# Tuning an antibody interface on a Methanospirillum PAS domain

The target is a PAS domain-containing protein from Methanospirillum. Its site combines part of a helix with neighbouring loops, and the binder is an antibody Fv.

Target sequence: MNRQYKKTTAMAFRCKADAALGFEYVDEGSRHVTGYTQTDLVEAGQVCLPDLIQQGEREQVRQQIQDGINREGSFAVQFSMVTKDKTVVEGILIGKGIFPKPLMISGIEGYIVRMQE

Starting design: VH: QVQLVQSGAEVRKPGASVTVSCKTSGYDKNDPLIVWVRQAPGQGLEWMGVIFIPSGRTYFAQKFKGRVTLTRDTSTSTVFMELSSLRSDDTAIYYCARWYFTFTEDGVFMLLTFWGQGTLVTVSS VL: DIVMTQSPLSLPVTPGEAASISCRSSQSLLDSNGNDYLDWYLQKPGQSPQLLIYLASHRDTGVPHRFSGSGSGTEFTLKISRVEAEDVGVYYCMQLYDGITFGQGTKVEIK

Predicted complex (target, then binder):
């Protein structure tokens, strides 16, 4: 059953501005992109955004998100993604900061794109 | 190394306008926003407004709406603050400050780490 | 506008003693993510303000560990465990929950 074949390479997400960068929202593409369901990521909180990044790349990806937001309010970062079954695949993390008020960033939102290799 | 360099001191008469520039140097010119703050002699700090550099969008403290204009010139990495209809109580040091996003183990935050040197504007009759 | 109230406004200290500065906001600065939008700044004589503490409790890069921030919601405290001569100046709390407002400032000076 493939009700989400249009999203097989991408998922939408929103993360909280907290220590974990926990998922506040993902769309149904999350299963195909990461192996985790919406319930796994949002309600159960099984993994947070950094947990999807290969451990050796986490600091570099964090810095690139920071630099992108500071430079233009947005980011596009290539990374090695660790899926639920522990497969490592190439991904792109595209997003922007969420500014509900002029000087407040409440989180980040965007897309995770799974590359085919 | 991030530096914000402001234009020099200004003297104006009441009713005139003044423009203070704030140029970024020693780093990337694409920072998302610049904040303007002033300090009257012997007084505390007072926020005036903010400009988002990529879009040019602005947001002002209520006290300054209608009198403050913020603009940017991305080709020269410069932001301009214009205060119109000057009064003697507008005599102050005017600062620009860079909003800076930081992403730490404690979360995703913003802060005003880098400040310009200040520009004295004197309004006297 | 969110009103920020500091106390004391003047704080003479002997070098090596602890100092404590209070800041109270007219409404909660705590967002739904658990972040308190409260910063602390030091303005040394003749200088621009410099950031010490962001989000109530986090030291900015290079800030000595003798500075610590605490509190949440509407009540916040900056502590200096052992005041040094270089710590003189005016300390400001600042909210950035909705726009910006500063406290009145606390002048710390050596007596």
């Amino acid at each position: 059953m493939n009700r989400q074949y249009k999203k097989t390479t991408a998922m939408a997400f929103r993360c909280k501005a907290d220590a974990a960068l926990g998922f506040e929202y993902v769309d149904e593409g999350s299963r195909h992109v990461t192996g985790y369901t919406q319930t796994d990521l949002v309600e159960a909180g099984q993994v947070c955004l950094p947990d999807l990044i290969q451990q050796g790349e986490r600091e570099q990806v964090r810095q690139q998100i920071q630099d992108g937001i500071n430079r233009e309010g947005s980011f596009a970062v290539q990374f090695s993604m660790v899926t639920k079954d522990k497969t490592v695949v190439e991904g792109i993390l595209i997003g922007k900061g969420i500014f509900p008020k002029p000087l407040m960033i409440s989180g980040i939102e965007g897309y995770i794109v799974r590359m085919q290799e | 190394q991030v530096q914000l360099v402001q234009s020099g001191a200004e003297v104006r008469k009441p009713g005139a306008s003044v423009t203070v520039s704030c140029k970024t140097s020693g780093y990337d010119k694409n920072d998302p926003l610049i904040v303007w703050v002033r300090q009257a002699p012997g007084q505390g700090l007072e926020w005036m407004g903010v400009i988002f550099i990529p879009s040019g969008r602005t947001y002002f403290a209520q006290k300054f709406k209608g009198r403050v204009t913020l603009t940017r010139d991305t080709s020269t990495s410069t932001v301009f603050m214009e205060l119109s209809s000057l009064r003697s109580d507008d005599t102050a040091i005017y600062y620009c400050a860079r909003w800076y996003f930081t992403f730490t183990e404690d979360g995703v935050f913003m802060l005003l780490t880098f400040w310009g040197q200040g520009t004295l504007v004197t309004v006297s009759s | 506008d969110i009103v920020m109230t500091q106390s004391p406004l003047s704080l003479p200290v002997t070098p090596g003693e602890a100092a404590s500065i209070s800041c109270r906001s007219s409404q909660s600065l705590l967002d739904s993510n658990g972040n308190d939008y409260l910063d602390w700044y030091l303005q040394k004589p003749g200088q621009s303000p410099q950031l010490l503490i962001y989000l109530a409790s986090h030291r900015d890069t290079g800030v000595p560990h003798r500075f610590s921030g605490s509190g949440s919601g509407t009540e916040f405290t900056l502590k200096i465990s052992r005041v040094e001569a270089e710590d003189v100046g005016v300390y400001y709390c600042m909210q950035l929950y909705d726009g910006i407002t500063f406290g009145q400032g606390t002048k710390v000076e050596i007596k």

Binder residues carry H: (heavy chain) or L: (light chain), and target residues have no prefix. Numbering is sequential along each chain. Every structure and every gain, loss or tie here is computed rather than measured.

## Candidate 1

Problem: In CDR-H3, H:F103 rests against L21, R62 and I65, its backbone hydrogen-bonding to R62 and Q66, while H:E105 grazes A19. True or false: H:F103P with H:E105P strengthens predicted binding.

Solution: False; predicted binding gets weaker than the starting design's. The model cannot place this candidate reliably. Proline lacks a backbone NH and restricts loop shape, so either replacement could be disruptive.

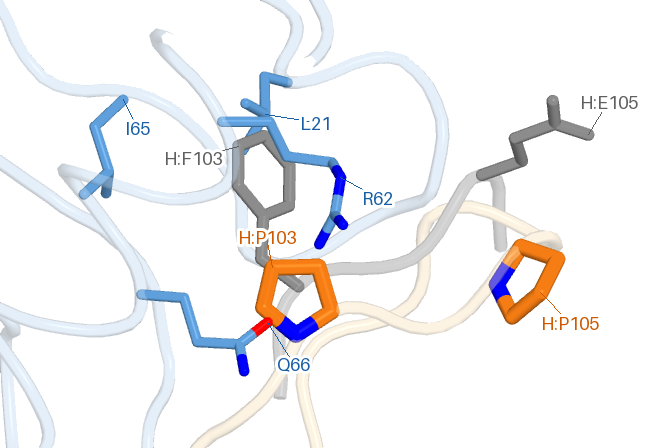
H:F103P and H:E105P near L21, R62, I65 and Q66, with old side chains gray, new ones orange and target residues blue. Throughout, dashed lines are the polar contacts of just the one model drawn; the discussion ignores those that don't recur across predictions.

## Candidate 2

Problem: In CDR-L1, L:Y37 contacts M104 and hydrogen-bonds to the I105 backbone. In CDR-L3, L:L96 brushes L103. Would L:Y37F with L:L96M be a step backward?

Solution: No, the prediction is more like standing still. L:F37 loses the hydrogen bond but keeps M104, which L:D31 now meets too, and L:M96 skims L103 and M104. The hydroxyl seems dispensable, unless these contacts compensate.

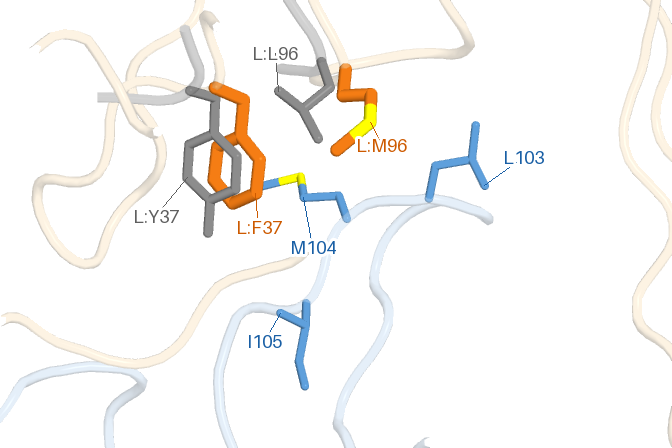
L:Y37F and L:L96M beside L103, M104 and I105.

## Candidate 3

Problem: H:F103 lies against L21, R62 and I65, and L:Y37 against M104. Comment on whether H:F103V with L:Y37H favours or disfavours modelled binding.

Solution: It disfavours modelled binding, and no trustworthy pose emerges. Valine is shorter and histidine more polar than the residues they replace, so either may cost hydrophobic contact. The starting design remains the best so far.

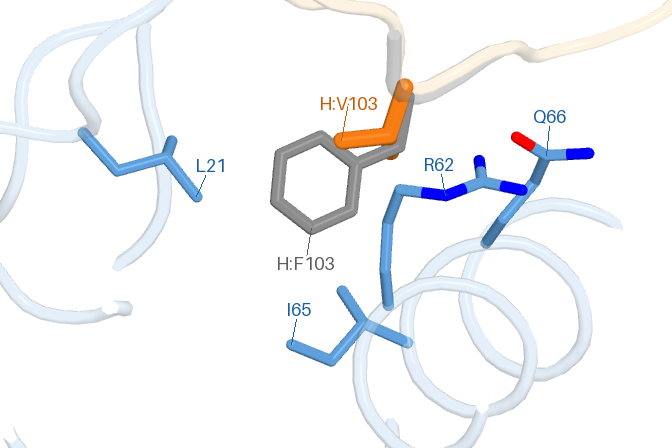
H:F103V near L21, R62, I65 and Q66.

## Candidate 4

Problem: In CDR-H3, H:F101 contacts Q66, I69 and I105 and makes a backbone hydrogen bond to N70, while H:F109 grazes I105. Indicate whether H:F101Y with H:F109L raises, lowers or preserves predicted binding.

Solution: It raises predicted binding greatly, and both replacements are carried forward. The pose shifts. H:Y101 keeps the N70 bond, nestles among I69, N70, F99, L103 and I105, and hydrogen-bonds to the L103 backbone. H:L109 has no lasting contact, so the likelier contributor is tyrosine, whose hydroxyl can anchor the ring in hydrophobic surroundings.

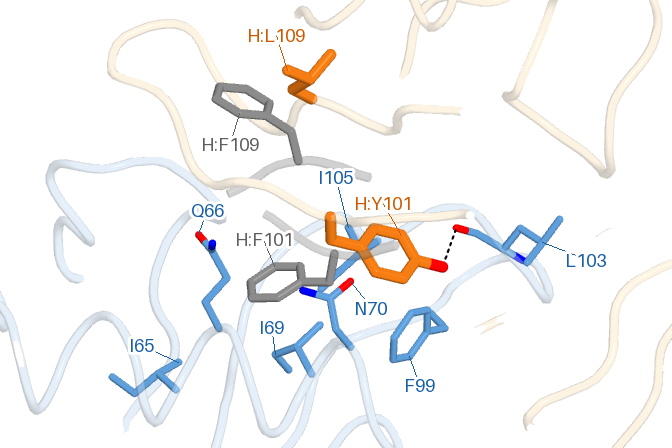
H:F101Y and H:F109L with I69, N70, F99, L103 and I105.

## Candidate 5

Problem: H:Y101 now bonds to the L103 backbone, and L:D31 in CDR-L1 has no stable target contact. True or false: H:Y101F with L:D31H strengthens predicted binding.

Solution: False; it is predicted to be far weaker than the best design so far. H:F101 loses F99 and L103, including that hydrogen bond. L:H31 reaches M104 and S106, but any benefit is apparently outweighed.

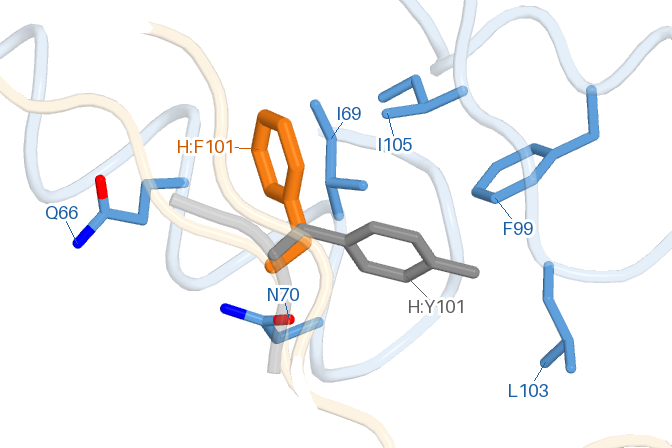
H:Y101F among Q66, I69, N70, F99, L103 and I105.

## Candidate 6

Problem: H:S55 in CDR-H2 holds no steady contact, whereas H:Y101 touches F99 and L103. Would H:S55V with H:Y101F be a step backward?

Solution: Yes, modelled binding worsens sharply. H:V55 finds no partner either, and H:F101 again gives up F99 and L103. The missing hydroxyl is the probable cause.

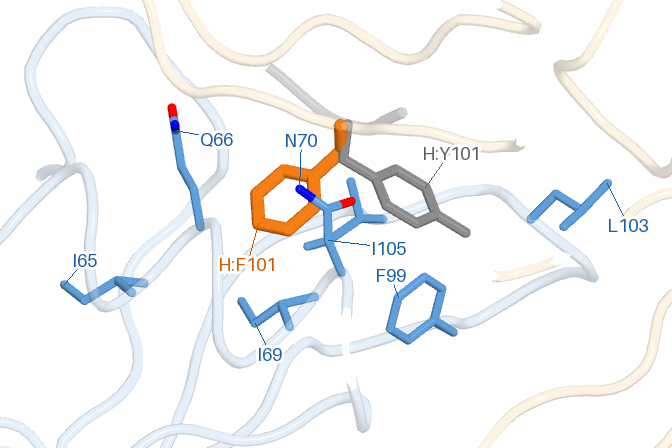
H:Y101F with Q66, N70, F99 and L103.

## Candidate 7

Problem: H:M110 in CDR-H3 lightly touches L103, M104 and I105, near the bond from H:Y101 to L103. Comment on whether H:Y101F with H:M110L favours or disfavours predicted binding.

Solution: It strongly disfavours predicted binding. The pose moves, H:L110 keeps no consistent contact, and the L103 bond disappears. These reversions to phenylalanine all retain H:L109, suggesting that tyrosine drives the gain in candidate 4.

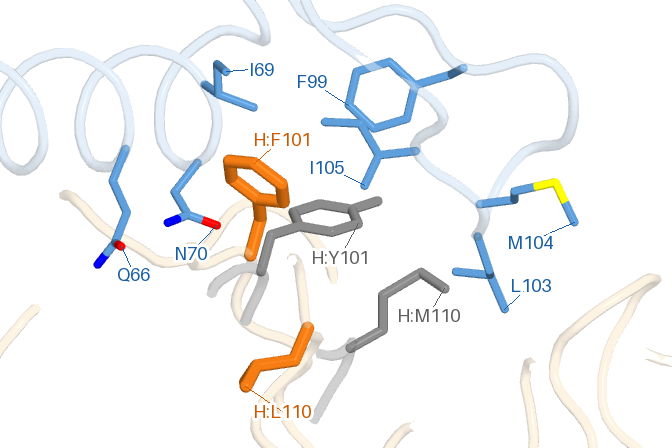
H:Y101F and H:M110L near F99, L103, M104 and I105.

## Candidate 8

Problem: In the best design so far, H:P32 in CDR-H1 has no persistent contact, and L:N33 in CDR-L1 skims E24 and S106. Indicate whether H:P32F with L:N33D raises, lowers or preserves computed binding.

Solution: It raises computed binding, and both replacements are kept. H:F32 spreads over N70, R71, E72, G73 and F99 and forms a backbone-to-backbone hydrogen bond with N70. H:W99 also gains a bond to the L103 backbone. L:D33 makes no steady contact, so covering the helix end with a ring, and supplying the NH that proline lacks, plausibly explains the gain.

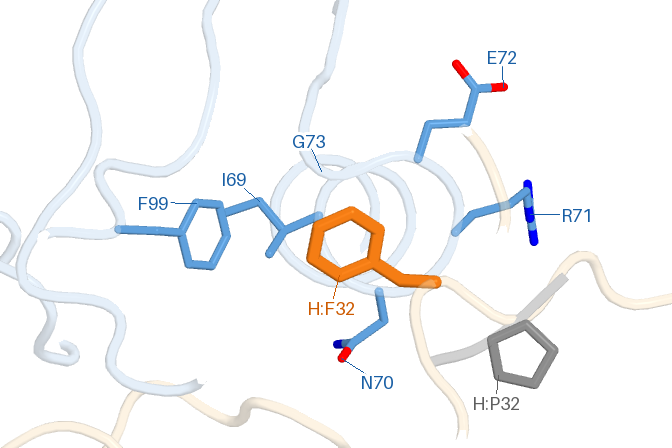
H:P32F near N70, R71, E72, G73 and F99, with the old binder laid onto the new pose.

## Candidate 9

Problem: H:Y101 still bonds to L103, and H:V108 in CDR-H3 sits against A17 and I105. True or false: H:Y101F with H:V108T strengthens predicted binding.

Solution: False; predicted binding gets much weaker. H:T108 keeps I105 and hydrogen-bonds to the A17 backbone, but both position 101 and H:W99 lose their bonds to L103. A new polar contact elsewhere does not appear to make up for the tyrosine.

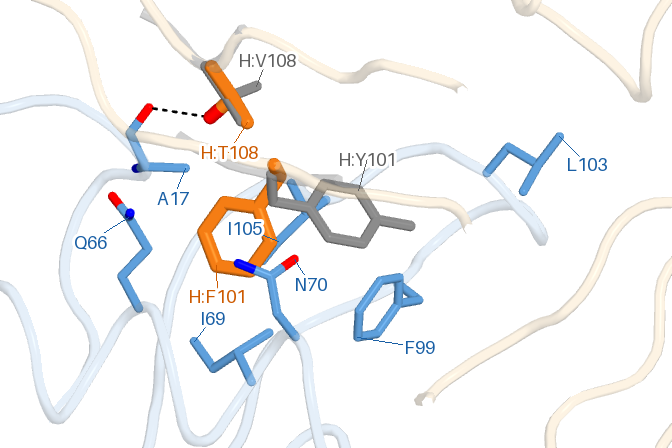
H:Y101F and H:V108T with A17, N70, F99, L103 and I105.

## Candidate 10

Problem: In CDR-H3, H:Y100 leans on N70 and H:E105 just reaches A19. Would H:Y100W with H:E105D be a step backward?

Solution: No, modelled binding is essentially unchanged, and the best design so far stays. Both new residues repeat the old contacts, probably because one remains aromatic and the other acidic and peripheral.

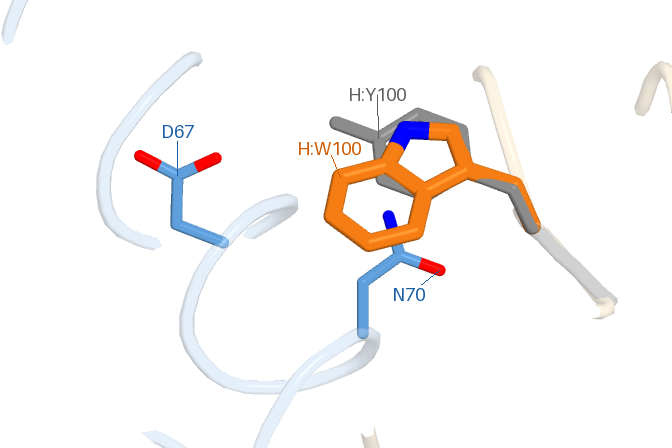
H:Y100W beside D67 and N70.

## Candidate 11

Problem: H:F103 now fits among A17, D18, L21, I69, I105 and I108, with a backbone bond to Q66. L:Y37 contacts M104. Comment on whether H:F103G with L:Y37F favours or disfavours predicted binding.

Solution: It heavily disfavours predicted binding. H:G103 only grazes the target, while L:F37 keeps M104. Since L:Y37F is tolerated in candidate 2, the loss likely comes from emptying a largely hydrophobic pocket.

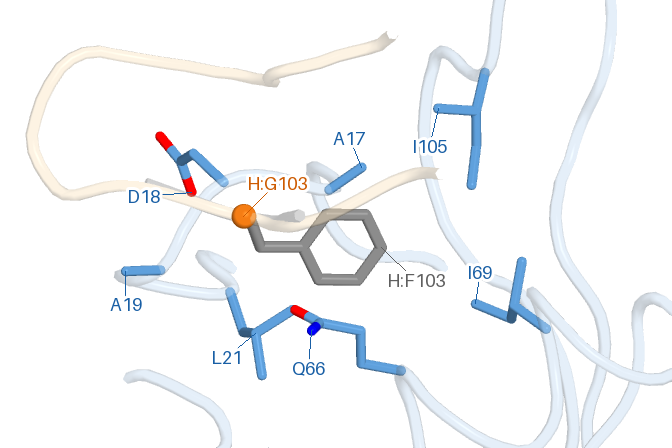
H:F103G with A17, D18, L21, Q66, I69 and I105.

## Candidate 12

Problem: H:F103 occupies that pocket, and L:I100 in CDR-L3 rests on L103. Indicate whether H:F103P with L:I100R raises, lowers or preserves computed binding.

Solution: It lowers computed binding greatly. The pose is too uncertain for contacts to explain why. Proline removes the ring and arginine brings charge toward a leucine, so both are suspects.

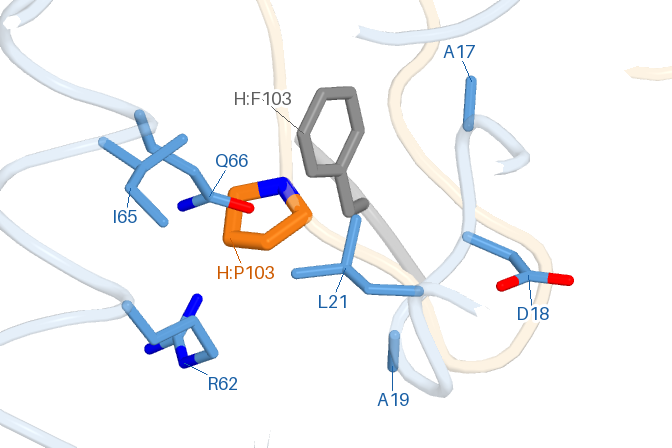
H:F103P near L21, R62, I65 and Q66, with the candidate laid onto the earlier design's pose.

## Candidate 13

Problem: H:F52 in CDR-H2 lies against P102, and H:F103 reaches L21, I69, I105 and I108. True or false: H:F52L with H:F103S strengthens predicted binding.

Solution: False; predicted binding falls steeply. H:L52 loses P102, and H:S103 meets only D18 and A19. Serine is presumably too small and polar for the pocket, though the lost ring at H:52 may add to the cost.

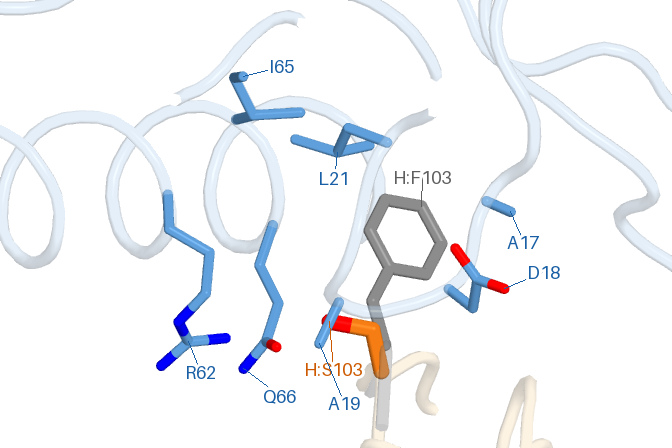
H:F103S near A17, D18, A19, L21 and Q66.

## Candidate 14

Problem: In CDR-H3, H:T104 shares a backbone-to-backbone hydrogen bond with A19, and H:V108 touches A17 and I105. Would H:T104E with H:V108I be a step backward?

Solution: Yes, modelled binding worsens. H:I108 adds L21 and G107, but H:E104 loses the A19 bond and H:F32 slips off E72 and G73. Extra bulk, or a negative charge near D18, may displace the loop.

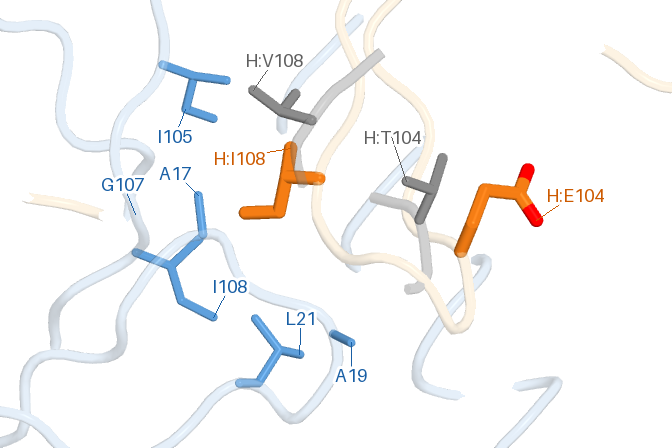
H:T104E and H:V108I with A17, A19, L21, I105 and G107.

## What this target wants from a binder

The best design overall is candidate 8, carrying H:P32F, H:F101Y, H:F109L and L:N33D. Its interface is modelled with confidence, and it is predicted to bind far better than the start.

Final design: VH: QVQLVQSGAEVRKPGASVTVSCKTSGYDKNDFLIVWVRQAPGQGLEWMGVIFIPSGRTYFAQKFKGRVTLTRDTSTSTVFMELSSLRSDDTAIYYCARWYYTFTEDGVLMLLTFWGQGTLVTVSS VL: DIVMTQSPLSLPVTPGEAASISCRSSQSLLDSDGNDYLDWYLQKPGQSPQLLIYLASHRDTGVPHRFSGSGSGTEFTLKISRVEAEDVGVYYCMQLYDGITFGQGTKVEIK

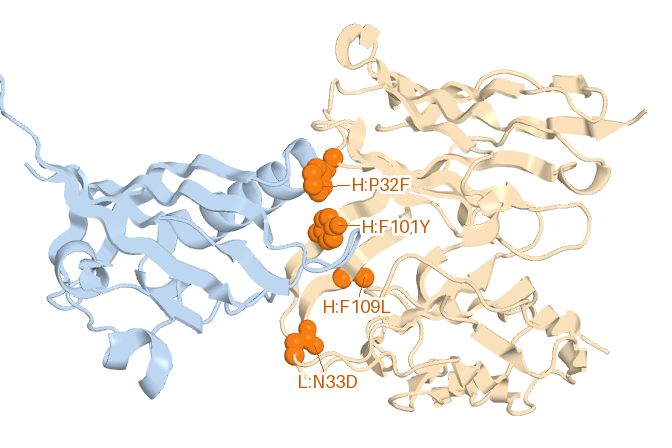
The final complex, target pale blue and binder pale orange, with side chains that differ from the start as orange spheres.

The predictions favour aromatic residues at the core of the interface: tyrosine at H:101 to bond with the L103 backbone, phenylalanine at H:103 to fill the pocket around L21, I69, I105 and I108, and phenylalanine at H:32 to cover the helix end. Hydrophobic support comes from H:F52 on P102, L:I100 on L103 and H:V108 on I105. Both H:100 and L:37 seem to accept another aromatic ring.

They argue against removing the H:101 hydroxyl, placing small residues or proline at H:103, or giving up the A19 backbone bond for more bulk nearby. Because every replacement is tested in a pair, these assignments remain inferences, firmest at H:101 and H:103.